# Fitting a minibinder to limonene-1,2-epoxide hydrolase

The site on limonene-1,2-epoxide hydrolase from an unclassified Novosphingobium posed a problem of mixed chemistry. Its oily side chains lay among arginines, an aspartate and a polar loop. Covering nonpolar surface is generally favorable, but stripping water from the charges beside it has a cost.

The target sequence: MSNAELVRTFLERWDHSDIAGAFALMSTDIVYKNTGYPDAVGHEAVRNTLARLIDGTTPMTSVIHAVAENTDGIVMTERTDTLHHPNGAISFPVMGAFDVSNGLISGWRDYFDASIFKAG

The starting 69-residue minibinder: NSEAEKKQAQKELALASLRNNRDVLKEQRGPGGKASKEQVDAMQDYYDSKLARFEELFGKEDLEDFLKE

The predicted pose of the binder on its target:
Amino acid sequence: MSNAELVRTFLERWDHSDIAGAFALMSTDIVYKNTGYPDAVGHEAVRNTLARLIDGTTPMTSVIHAVAENTDGIVMTERTDTLHHPNGAISFPVMGAFDVSNGLISGWRDYFDASIFKAG
Amino acid sequence: NSEAEKKQAQKELALASLRNNRDVLKEQRGPGGKASKEQVDAMQDYYDSKLARFEELFGKEDLEDFLKE
Repeated sequence: MSNAELVRTFLERWDHSDIAGAFALMSTDIVYKNTGYPDAVGHEAVRNTLARLIDGTTPMTSVIHAVAENTDGIVMTERTDTLHHPNGAISFPVMGAFDVSNGLISGWRDYFDASIFKAG
Repeated sequence: NSEAEKKQAQKELALASLRNNRDVLKEQRGPGGKASKEQVDAMQDYYDSKLARFEELFGKEDLEDFLKE
């Protein structure tokens, strides 16, 4: 499985609300960098950061427009993510970069216009 | 991952989210809160919607346990 295929699988698990399966693809020392939040290290910190954007009662889904893997094995994704909030879905473009180590995602960096969350 | 493990992971993320919303509401209603009444009312409405969906997915006992925290 290529690093790009691993990242596609990771995003697909979120699409299907397979939270446990998504976390199983993250290394225990993962560094999650999400625009507008302090860096999260490890599964508990990732969960706490994600809980500010999504919850387990409403899924996050991704439409992948492009995927590239560079010569260092970094995977880059152009996506549109949707947060399926009870009050109304919010869609926004995301550029992502992923590090992979030992078959697990060890870095997850999402870049997007964070001003979409000011109206909350 | 068994179906029970998947549901437990979903519940843990949902609880983390509910705790965040509850803490934000408490902060904004307390000393030093800066949100307008309209913003706080919207935060409460969103939180109530999430509580309702949580009960739908995980049941009344789990919701009552959360509310007792």

All structures and outcomes here were predicted by computer, and none was tested in the laboratory. A script made each variant from the best design so far, called the parent sequence. Replacements always refer to the binder.

## 1. A9L

Leucine replaced A9, a first-helix residue resting against target I19 and A20. The variant came out far behind in the prediction, with no reliable binding position. The larger side chain may have lacked room.

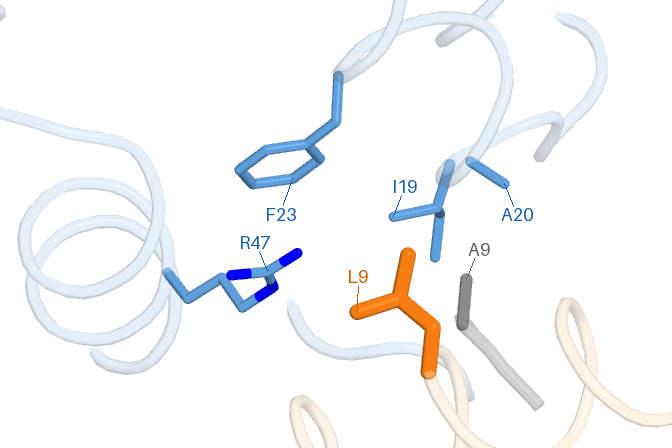
A9L near target I19, A20, F23 and R47, with the old side chain gray, the new one orange and target residues blue. These views use one predicted model apiece and draw its polar contacts as dashes; the discussion ignores those that don't recur across predictions.

## 2. A9M

The same alanine, against target I19 and A20, became the more flexible methionine. The modelled interface deteriorated sharply. The binder's placement was again uncertain, suggesting that flexibility could not offset bulk.

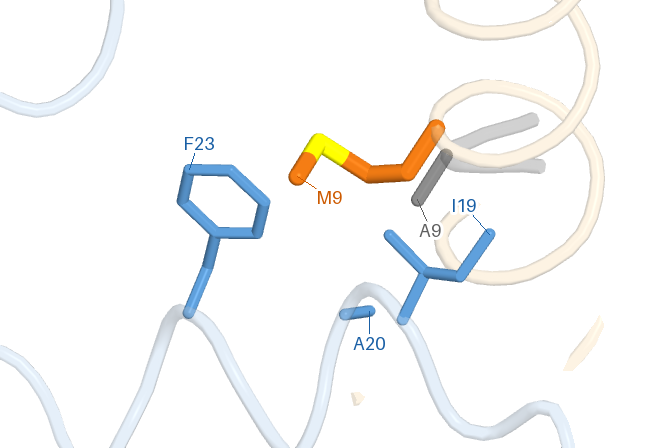
A9M beside target I19, A20 and F23.

## 3. A16G

Glycine replaced A16, which grazed target N48 and A51 from the first helix. This variant was inferior by the score and had no convincing docked arrangement. Glycine's backbone freedom may have loosened the helix.

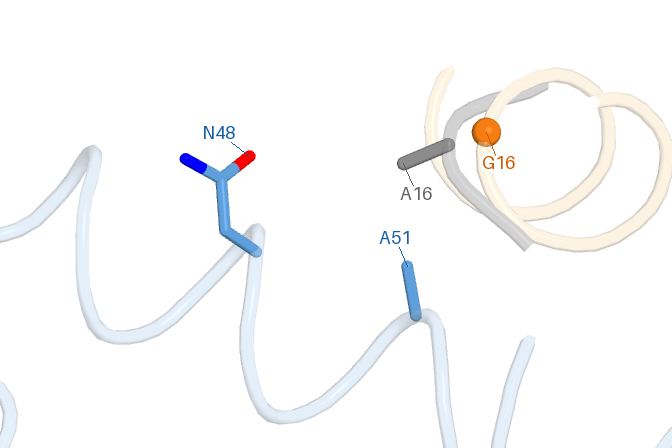
A16G beside target N48 and A51.

## 4. Q10E, L13I and S17T

In the first helix, Q10 had touched target I19, while L13 lay among target I19, R47, L50, A51, I54 and G56. Binder S17 had contacted target D55 and hydrogen-bonded to the backbone of A51.

Together, the replacements were predicted to diminish binding greatly, leaving no dependable complex. Isoleucine and threonine branch near the backbone, which can suit a helix poorly, but no single replacement could be blamed.

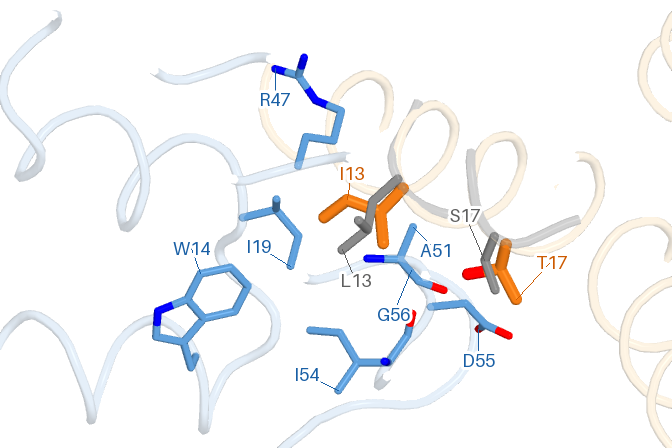
L13I and S17T overlaid on the parent's pose, near target I19, R47, A51, I54 and D55.

## 5. E12L, N20Y and D62A

On the first helix, E12 had brushed target R47 and N20 had leaned on target R52. D62, in the third helix, had no lasting target contact.

The modelled interface improved greatly, and this variant became the parent sequence. L12 settled against target R47 and Y20 against R52, while A62 stayed clear. Binder Y46 gained contact with target P86, whereas K6 and K50 lost their packing against target D18 and D55, respectively. Leucine and tyrosine plausibly offered good surfaces for the arginines to lie along, though the three replacements were never separated.

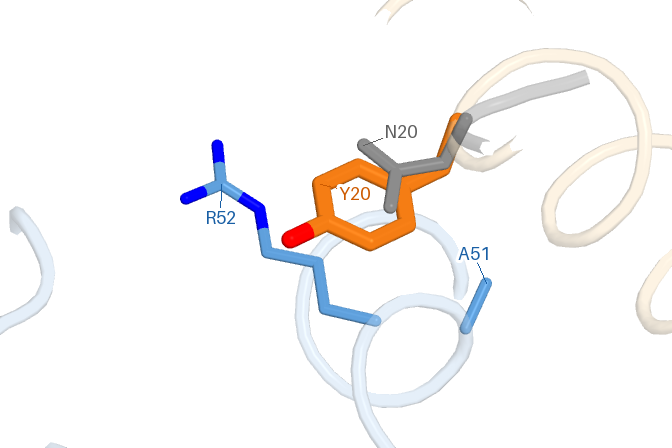
N20Y beside target A51 and R52.

## 6. Y46K

In the new parent sequence, second-helix Y46 hydrogen-bonded to target T58 and touched P86. Lysine there was expected to enhance affinity and was carried forward. K46 had no stable partner on the target, so the contacts did not explain the gain.

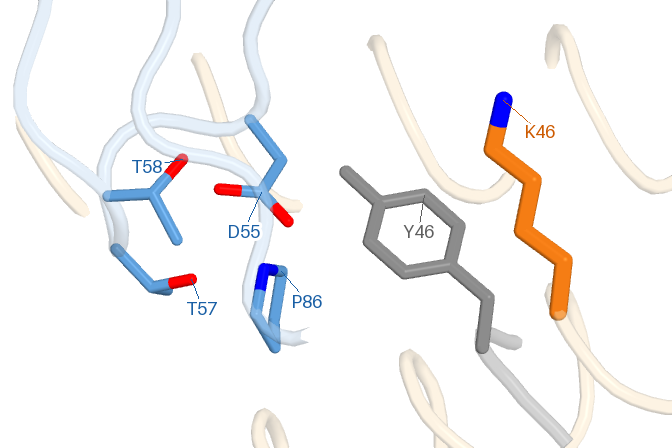
Y46K with target D55, T57, T58 and P86.

## 7. A9M

Methionine was tried in the updated parent sequence, where A9 still met target I19 and A20. The variant was far inferior by the score and could not be placed reliably. Space at this position apparently remained tight.

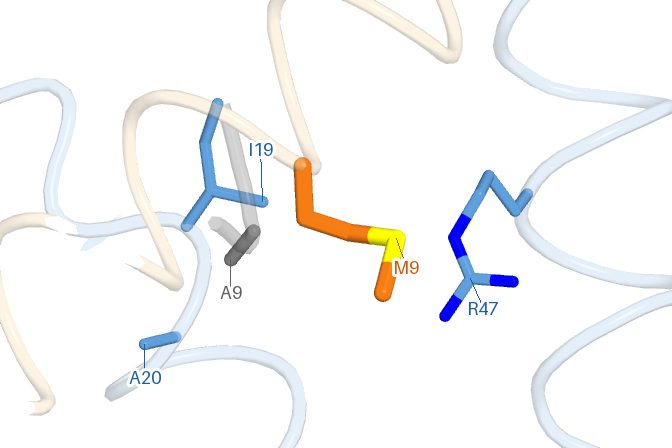
A9M overlaid on the parent's pose, near target I19, A20 and R47.

## 8. K6R, K50Y and R53L

First-helix K6 had skimmed target D18 and A20. On the second helix, K50 by now formed a salt bridge with target D55, and R53 touched target T57.

The combination was expected to reduce affinity substantially, and no trustworthy complex emerged. Losing the salt bridge was a plausible cause, although either of the other replacements could have contributed.

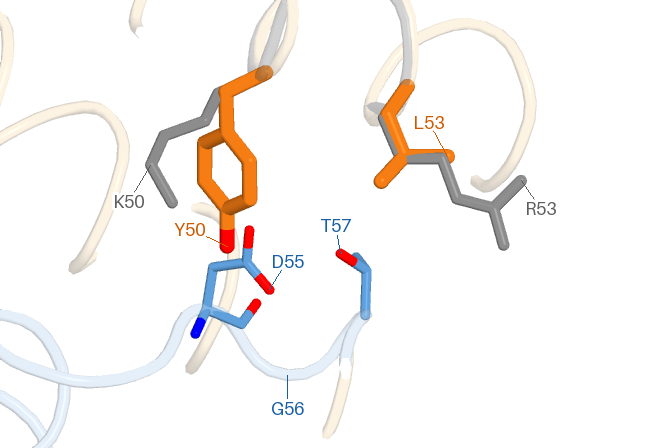
R53L and K50Y overlaid on the parent's pose, near target D55, G56 and T57.

## 9. A14W

Tryptophan replaced first-helix A14, whose backbone had hydrogen-bonded to that of target D55. The variant came out ahead in the prediction and became the parent sequence.

Binder W14 lay against target D55 and G56 and hydrogen-bonded to T57. Elsewhere, binder Q10 lost a hydrogen bond to the target's G56 backbone, and L13 and L57 lost packing against target L50 and T57, respectively. A broad ring with its own hydrogen-bond donor probably suited this loop enough to outweigh those losses.

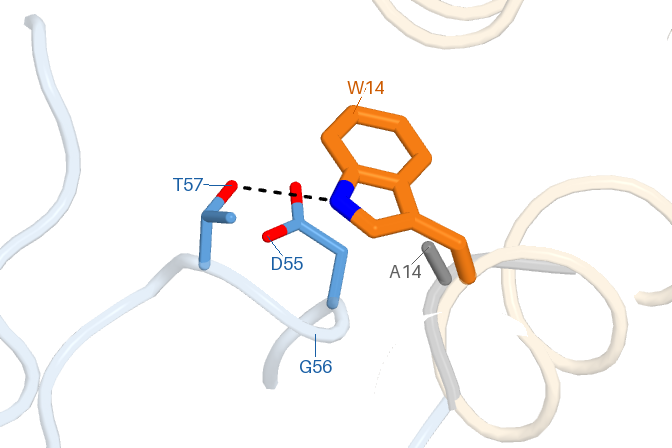
A14W beside target D55, G56 and T57.

## 10. L57Q

Second-helix L57, now only grazing target T57, became glutamine. The modelled interface deteriorated. Q57 made equally faint contact, while binder L13 regained target L50 and binder R53 formed a salt bridge with target D55. These contacts left the decline unexplained.

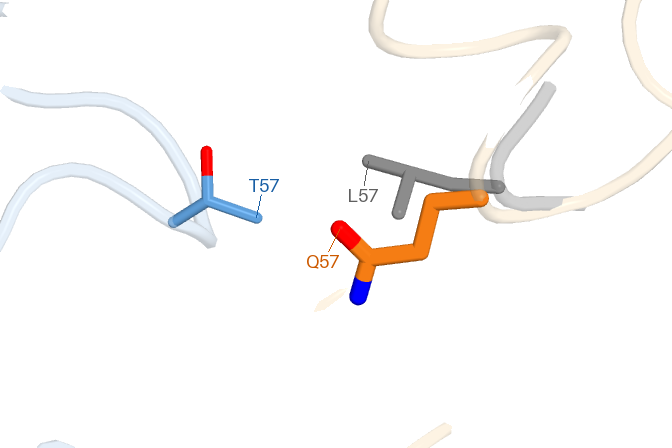
L57Q beside target T57.

## 11. L13V

Valine replaced L13, which nestled among target R47, A51, I54, D55 and G56. The replacement was predicted to diminish binding sharply, and the docking became uncertain. Valine was probably too short to fill the same space.

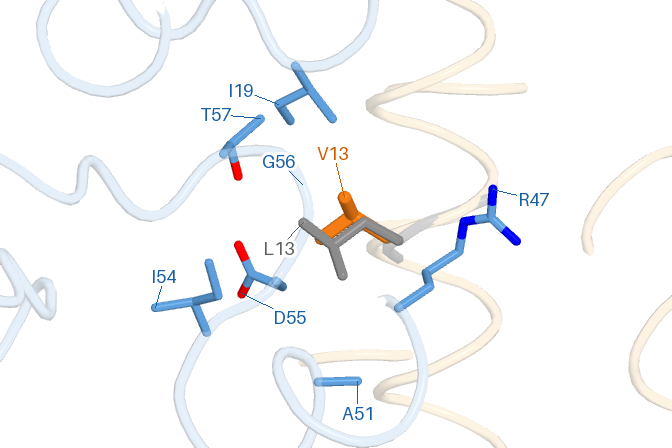
L13V overlaid on the parent's pose, near target R47, A51, I54, D55 and G56.

## 12. L13N

The same leucine, between the target's R47 helix and I54 loop, became asparagine. This variant fell far behind in the prediction, without a settled binding position. Asparagine roughly resembles leucine in shape, so burying its polar amide was the likely penalty.

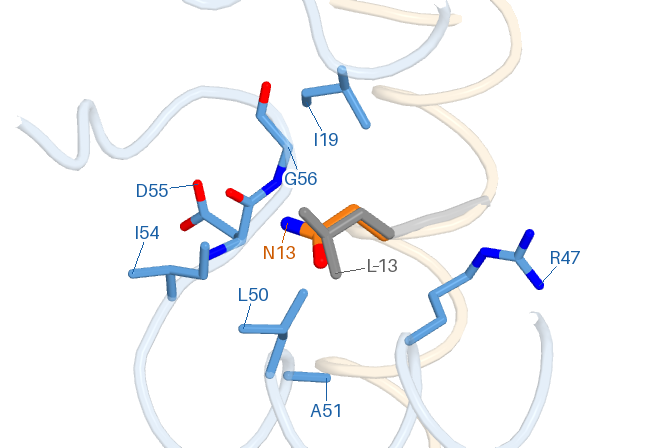
L13N overlaid on the parent's pose, near target I19, R47, L50, A51 and I54.

## 13. E5A, L12A and L13K

Along the first helix, E5 had brushed target A20, L12 had rested on target R47, and L13 had reached target R47, A51 and the adjoining loop.

The modelled interface deteriorated severely, leaving no credible arrangement. Trimming L12 and putting a charge at position 13 could both have hurt, but their effects were not isolated.

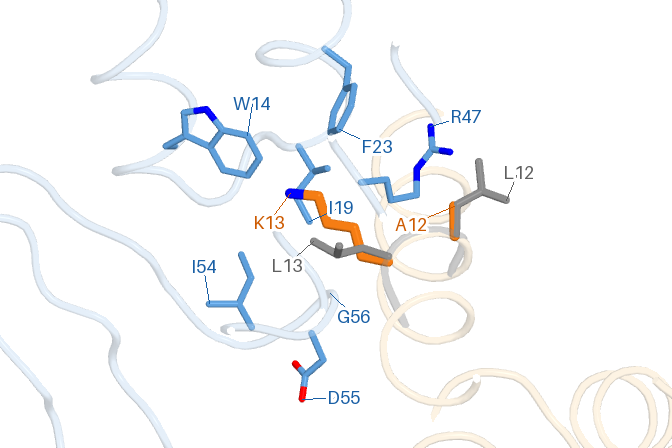
L13K and L12A overlaid on the parent's pose, near target I19, R47, I54 and D55.

## 14. L13R

Arginine alone replaced L13, whose target neighbors included both R47 and D55. The variant was far inferior by the score, with no dependable placement. Any attraction to D55 was presumably outweighed by crowding a long, charged side chain beside R47.

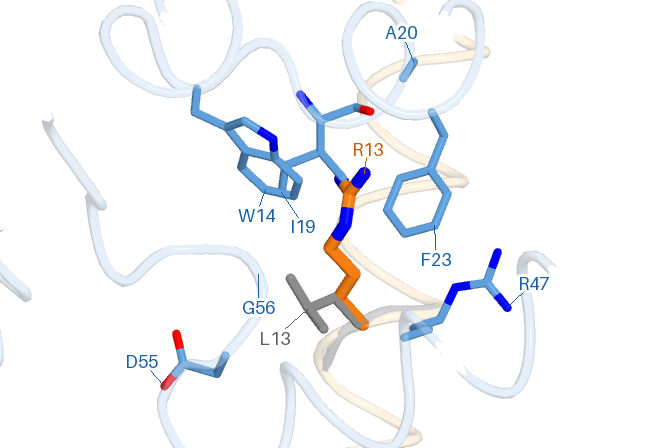
L13R overlaid on the parent's pose, near target I19, F23, R47 and D55.

## 15. S17E

Glutamate replaced first-helix S17, which sat against target D55. Affinity was expected to drop steeply, and the binder's position was unresolved. Extra bulk and repulsion between the two acids were likely reasons.

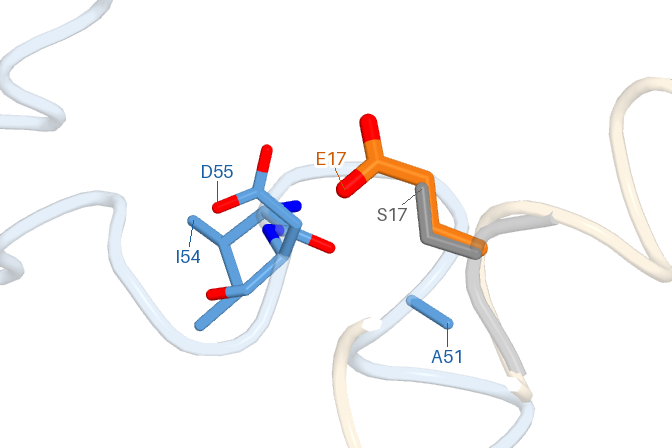
S17E overlaid on the parent's pose, near target A51, I54 and D55.

## 16. A16D

Aspartate replaced A16, which by now pressed against target R47. The variant came out far behind in the prediction and yielded no reliable complex. Despite the nearby positive charge, aspartate may have been costly to bury, and like glycine it supports helices less well than alanine.

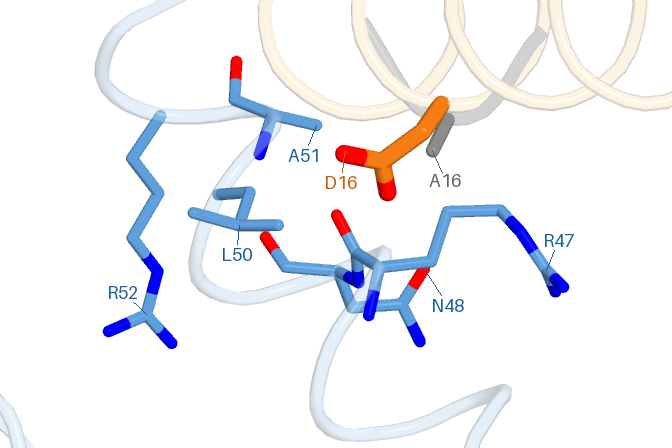
A16D overlaid on the parent's pose, near target R47, N48, A51 and R52.

## What the predictions favored

The best design was variant 9, which carried E12L, A14W, N20Y, Y46K and D62A. It was far superior to the start by the score, and its interface was modelled with confidence.

Its sequence: NSEAEKKQAQKLLWLASLRYNRDVLKEQRGPGGKASKEQVDAMQDKYDSKLARFEELFGKEALEDFLKE

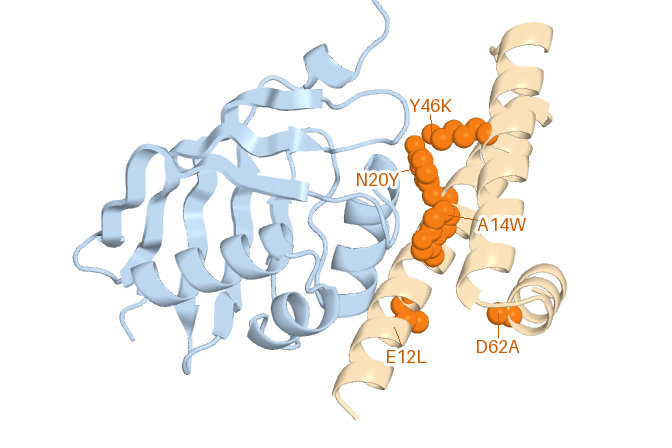
The final complex, with the target pale blue, the binder pale orange and side chains that differ from the start as orange spheres.

The binder's first helix carried most of the interface. At its center, the predictions favored leucine at 13, flanked by small residues: alanine at 9 and 16, and serine at 17. They also favored tryptophan at 14 over the target loop from D55 to T57.

Binder L12 and Y20 covered target R47 and R52, and K50 paired with target D55 from the second helix, though the evidence for these three came only from combined replacements.

The predictions argued against bulk at binder position 9, shorter, polar or charged side chains at 13, glycine or aspartate at 16, glutamate at 17 and glutamine at 57. Near target R47, they favored snug nonpolar contact over simply supplying the opposite charge.